The target is a NIPSNAP domain-containing protein from the TACK group.

Target sequence: MTVFIVRTYVVKPDKLKEHNEWGKKLVALMKKQPRLFRGAKSMRVLSHKYGGKVGGFTAMWKFDSLADAEQWERGFVEVKESAELRAAFLSLIVPGSYSECIWEPVRTVNRKPKKPYTR

Starting minibinder: ELPPIVVFLPTDMSPEELEEQVEEALEWAEESGGDVPVIFFFEDGEVKTYKNFNEDNFPEVLKLISKLLKEKR

Folding the sequences together gives this model.
Amino acid sequence: MTVFIVRTYVVKPDKLKEHNEWGKKLVALMKKQPRLFRGAKSMRVLSHKYGGKVGGFTAMWKFDSLADAEQWERGFVEVKESAELRAAFLSLIVPGSYSECIWEPVRTVNRKPKKPYTR
Amino acid sequence: ELPPIVVFLPTDMSPEELEEQVEEALEWAEESGGDVPVIFFFEDGEVKTYKNFNEDNFPEVLKLISKLLKEKR
């Protein structure tokens, strides 16, 4: 069953540039050690527009199962380079602002029709 | 710079799964106004980045990504 790891955090106002550079380092890690991301299907990041604090973000990581999500999280913290990247991330965010949830898709009665491939 | 949409492509991904993942990335890119980069990561570390992924280039991108995935099997 598809699951999402949903991570919400607030970046310190004077660290927004460093947060962008951190994202580049994450992409570089994906290139250098792709096996660390085995089990992950996709990732996207949303910035908070309304009702949140300035600098609020939500990262969504998609997996085919909870087991894949657990395997990914375990592998990420066991390797030196990824553990260092995580520590750098924690230094950029407002203490206590970090939250992590696991969500499942809500089944809908009305599914969106698939778009044609050809234009 | 906008944070990218990232899609991970295991070498054994089926053609049906691949299409589904690429379609989802297209939907997200369109929802984000078309300016969000889409990055496809292969298990061997090869990367394909599309800064303007949209309905117009979707068929060509899917074809290329599908071809590359088959070549890595």

All structures and binding outcomes here are computer predictions, and none has been measured.

The first mutant, V47S, is predicted to strengthen binding. In the binder's third strand, Val47 rests against target Lys31, whereas the smaller serine only grazes it. The contacts do not explain the gain, although a hydroxyl may suit the surroundings of a lysine better than a nonpolar group does. This mutant becomes the working design.

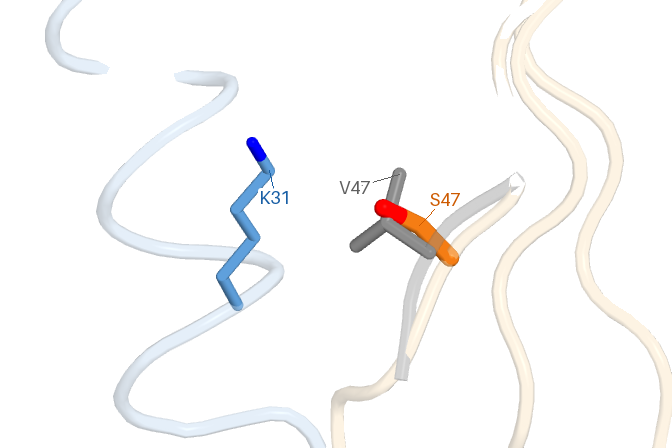
V47S beside target Lys31, with the old side chain in gray, the new one in orange and the target in blue. Each close-up shows one of several predicted models, with close polar atoms joined by dashes; a bond that most other predictions lack is treated as absent in the text.

With F8V, predicted affinity decreases. Phe8, in the binder's first strand, nestles among target Met30, Phe37, Ala40, Lys41, Ser42 and Trp61. Valine keeps the backbone hydrogen bond to Lys41 but reaches only Ala40 and Lys41. The ring's contact with the methionine and aromatic side chains therefore seems to matter, and Phe8 stays.

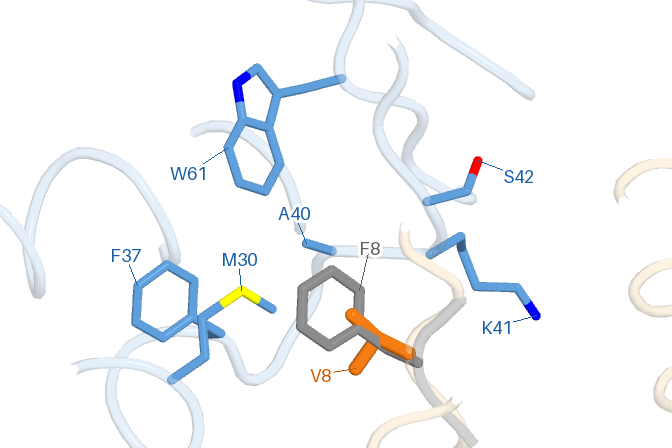
F8V among target Met30, Phe37, Ala40, Lys41, Ser42 and Trp61.

Q21R leaves predicted binding essentially unchanged. From the binder's first helix, Gln21 hydrogen-bonds to target Lys62 and to the backbone of target Lys41. Arginine gives up these bonds and lies against Lys41, bringing like charges together. The added packing may offset those costs, but the mutation is not kept.

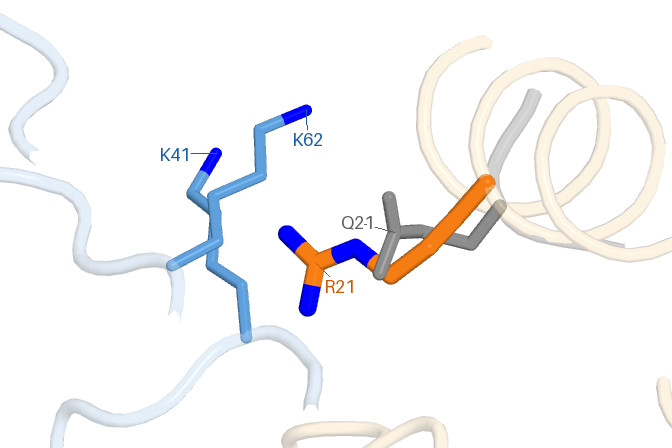
Q21R with target Lys41 and Lys62.

M13K+E27M has no clear effect on predicted affinity. Binder loop residue 13 trades a glancing contact with target Lys41 for one with Asp64, and helix residue 27 loses its faint touch on target Lys115. Binder Gln21 also loses its hydrogen bond to target Lys62, which again looks dispensable. Neither mutation is adopted.

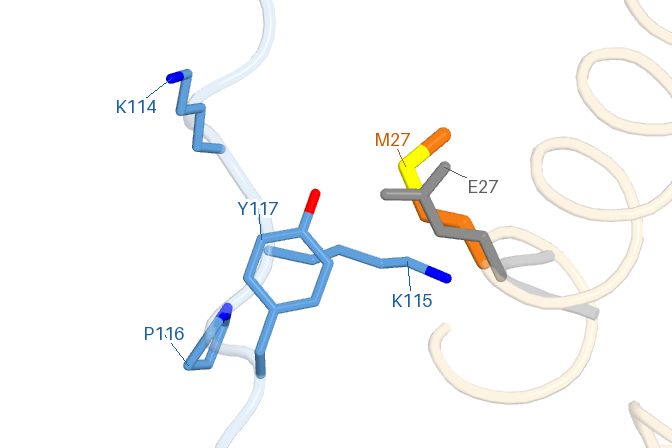
E27M near target Lys114, Lys115, Pro116 and Tyr117.

V6Y+F41K is predicted to weaken binding greatly. In the working design, first-strand Val6 contacts target Met30 and Met43 and pairs with the Met43 backbone, while second-strand Phe41 covers target Val27, Met30 and Lys31. The mutant cannot be placed reliably on the target and is discarded. A bulky tyrosine or a charged lysine could each disturb this largely nonpolar patch.

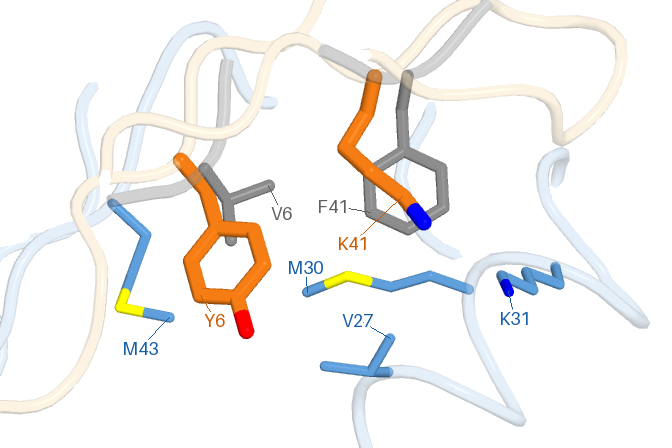
V6Y+F41K with target Val27, Met30, Lys31 and Met43.

For I5P+F41K, predicted binding is reduced. Binder residue 5 only brushes target Met43 and Arg44 in either form, but proline lacks a backbone NH and may distort the strand. Of the target residues under the old ring, binder Lys41 retains only Met30. The binder also shifts: its Leu2 meets target Val45 and Phe57, its Pro3 meets target Gly23, and its Ile39 leaves target Val27. Either mutation could be responsible, and both are dropped.

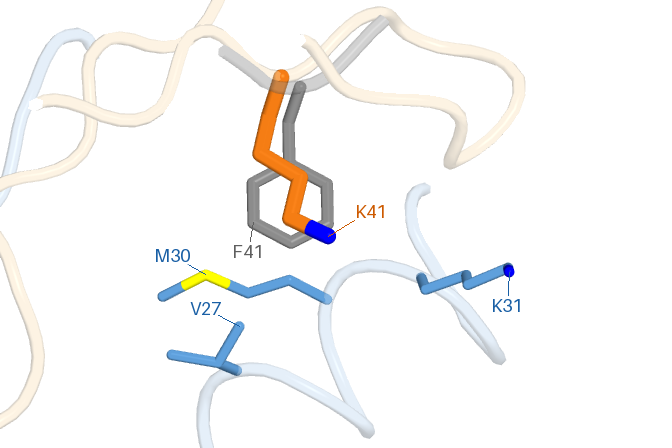
F41K facing target Val27, Met30 and Lys31.

P59D makes no appreciable difference to predicted binding. Pro59, in the binder's second helix, has no lasting contact with the target, and aspartate merely skims target Arg119. Opposite charges that hardly meet probably contribute little, so the working design stands.

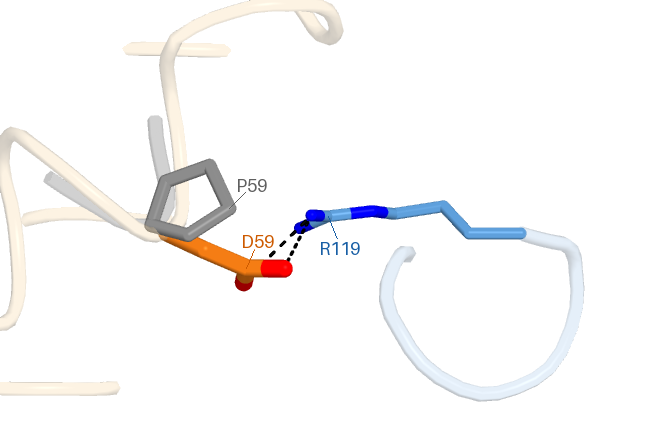
P59D near target Arg119.

Predicted affinity holds about level with E1T+E27K. The binder's first residue grazes target Asn20 as either glutamate or threonine, and lysine at position 27 loses the glutamate's marginal contact with target Lys115. Both positions appear peripheral, and neither change is carried forward.

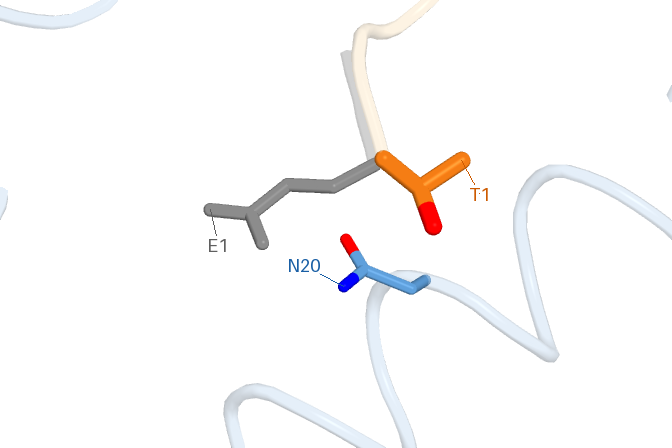
E1T next to target Asn20.

F41W+G45V is predicted to diminish binding sharply. Tryptophan enlarges the binder ring that sits on target Val27, Met30 and Lys31. Valine adds a branched side chain at third-strand Gly45, which lies just within reach of target Met30, Lys31 and Pro34. No dependable bound arrangement emerges, and the pair is rejected. Crowding against the target helix is plausible, as is the loss of a backbone shape that needs glycine.

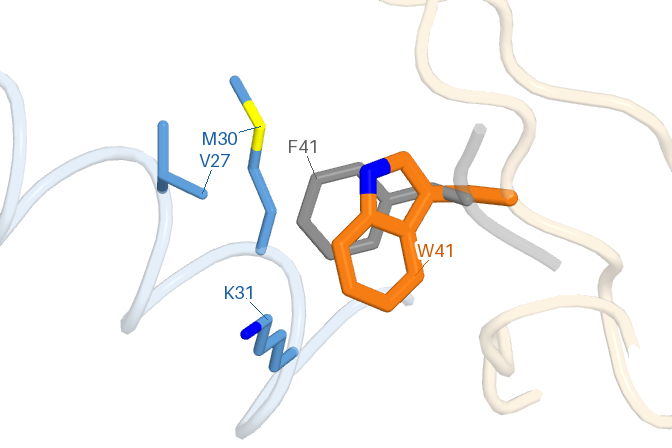
F41W with target Val27, Met30 and Lys31.

E1L+I5K is predicted to weaken binding. Binder residue 1 keeps its light touch on target Asn20. In the first strand, however, Ile5 only skirts target Met43 and Arg44, while lysine presses against the positively charged Arg44. Repulsion is a reasonable explanation, though the lysine is not tested alone. The working design is retained.

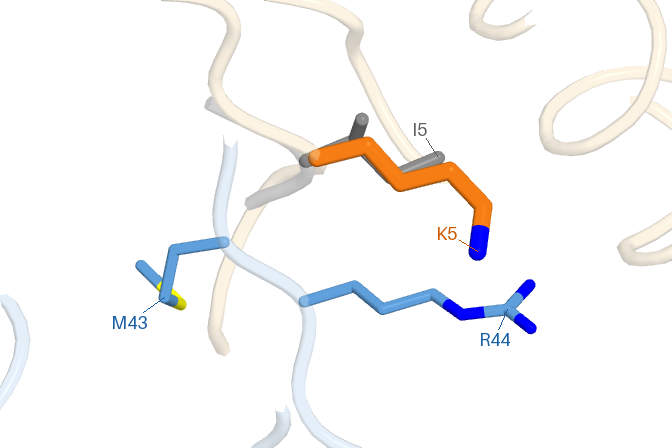
I5K beside target Met43 and Arg44.

With F8Y+E24V, predicted affinity decreases steeply. Tyrosine adds a hydroxyl to the binder ring lodged against target Met30, Phe37 and Trp61, and valine removes the first-helix carboxylate that forms a salt bridge with target Lys62. The mutant's position on the target is too uncertain to read new contacts from. A buried polar group, a lost charge pair or both could be the cause, and neither mutation is kept.

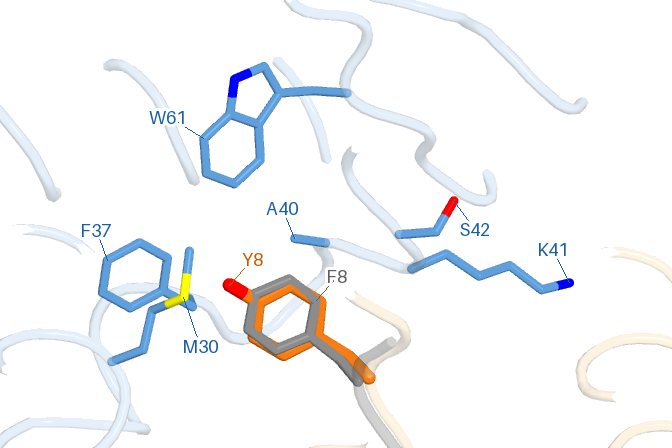
F8Y among target Met30, Phe37, Ala40, Lys41, Ser42 and Trp61.

Predicted binding is about the same for E1Q+E23W. Binder Gln1 still grazes target Asn20. In the first helix, Glu23 has no stable partner, whereas tryptophan reaches target Tyr117, and binder Gln21 now leans on target Lys41. Extra contact evidently does not guarantee a predicted gain, and the pair is set aside.

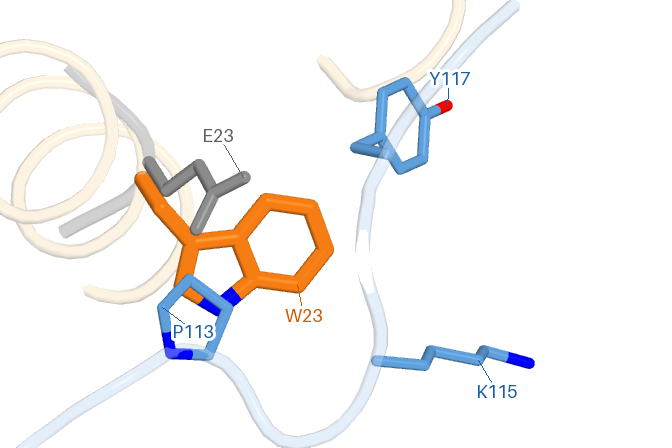
E23W with target Pro113, Lys115 and Tyr117.

P3F+W28L is predicted to boost binding. In the binder's opening loop, Pro3 contacts target Val45, and phenylalanine extends that footprint to His19 and Gly23. A helical glycine leaves room for a flat ring to approach, which may explain the benefit. In the binder's first helix, Leu28 lies against target Arg44 as tryptophan does, while binder Gln21 loses its hydrogen bond to target Lys62. The two mutations cannot be credited separately, and both enter the working design.

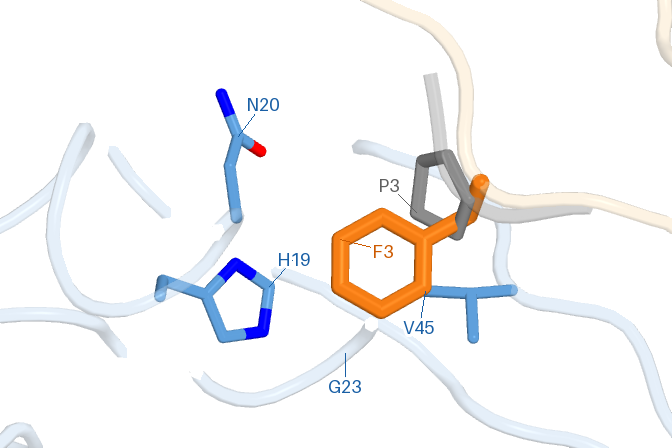
P3F with target His19, Asn20, Gly23 and Val45.

With V7I+F41I, predicted affinity increases. Binder residue 7 remains at the fringe of target Lys41 and Ser42, and binder Ile41 keeps target Met30 while giving up Val27 and Lys31. Elsewhere, binder Phe3 exchanges target His19 for Met43, binder Ser47 settles against target Lys31, and binder Ile39 leaves target Val27. Lysine at position 41 shows the same reduced footprint, so those lost contacts alone are unlikely to explain the I5P+F41K result. A compact nonpolar side chain may let its neighbors fit better, though Ile7 could also contribute. Both mutations are carried forward.

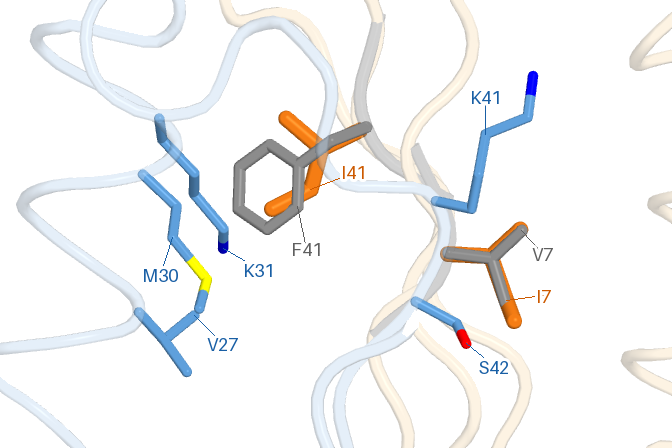
V7I+F41I with target Val27, Met30, Lys31, Lys41 and Ser42.

P4Y+E24Q is predicted to diminish binding. Binder loop residue Pro4 hardly engages the target, whereas tyrosine contacts target Met43 and Val45 and forms a backbone hydrogen bond with Val45. Binder Phe3 moves off target Gly23 and Met43 onto Leu46, and binder Leu2 and Ile39 pick up target His19 and Val27, respectively. At binder position 24, the salt bridge to target Lys62 becomes a hydrogen bond. The lost charge or the displaced ring may outweigh the new contacts, and the mutant is not adopted.

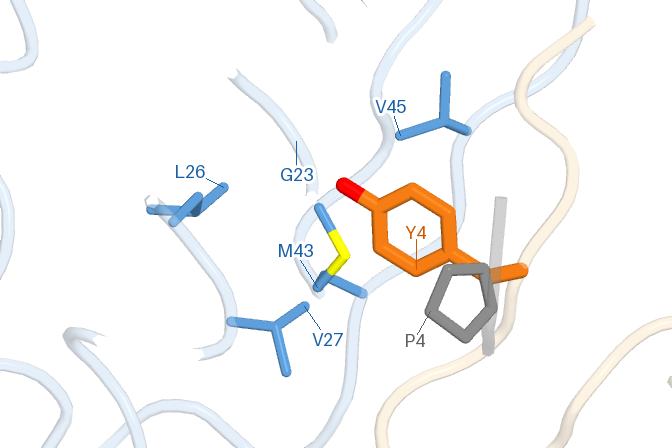
P4Y with target Gly23, Leu26, Val27, Met43 and Val45.

P59D, now made in the updated working design, leaves predicted affinity about unchanged. Neither residue holds a contact with the target from this second-helix position. A hydrogen bond appears between binder Ser47 and target Lys31 without evident benefit, so Pro59 remains.

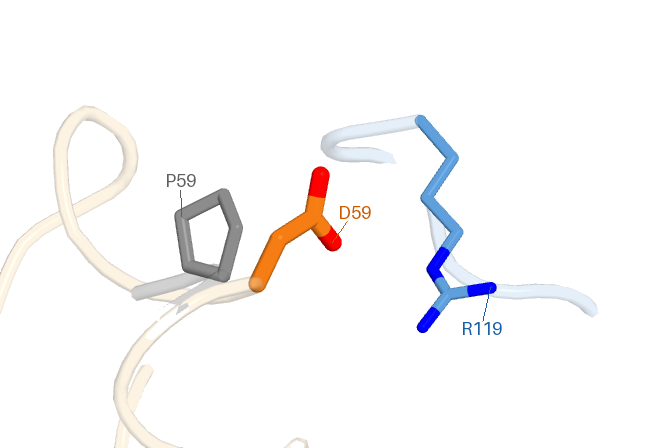
P59D shown with target Arg119.

The best design overall is P3F+V7I+W28L+F41I+V47S. Its predicted binding is greatly improved over the start, and its interface is modelled with confidence.

Final sequence: ELFPIVIFLPTDMSPEELEEQVEEALELAEESGGDVPVIFIFEDGESKTYKNFNEDNFPEVLKLISKLLKEKR

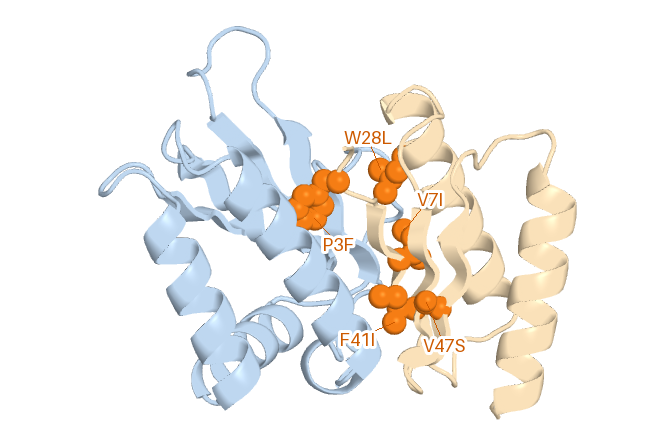
The final complex, with the target in pale blue, the binder in pale orange and the side chains that differ from the start as orange spheres.

The predictions favor a binder whose first strand pairs with the target, with backbone hydrogen bonds from Val6 to target Met43 and from Phe8 to target Lys41. The clearest side-chain preference is for phenylalanine at position 8, where the ring reaches target Met30, Phe37 and Trp61. Compact nonpolar residues at binder positions 6 and 41 also meet target Met30, and an aromatic residue at position 3 covers target Gly23, Met43 and Val45, although the evidence for these comes from paired mutations. At position 47, beside target Lys31, serine is favored over valine.

Along the binder's first helix, the favored design complements the target's basic residues: Glu24 pairs with target Lys62, Glu31 pairs with target Arg44, and Leu28 rests on that same arginine. The predictions disfavor shrinking Phe8 to valine. Less directly, they caution against tyrosine at 6 or 8, proline or lysine at 5, lysine at 41, added bulk at 41 and 45 together, tyrosine at 4, and loss of the negative charge at 24. The changes tried at peripheral positions such as 13, 23, 27 and 59 offer little predicted benefit.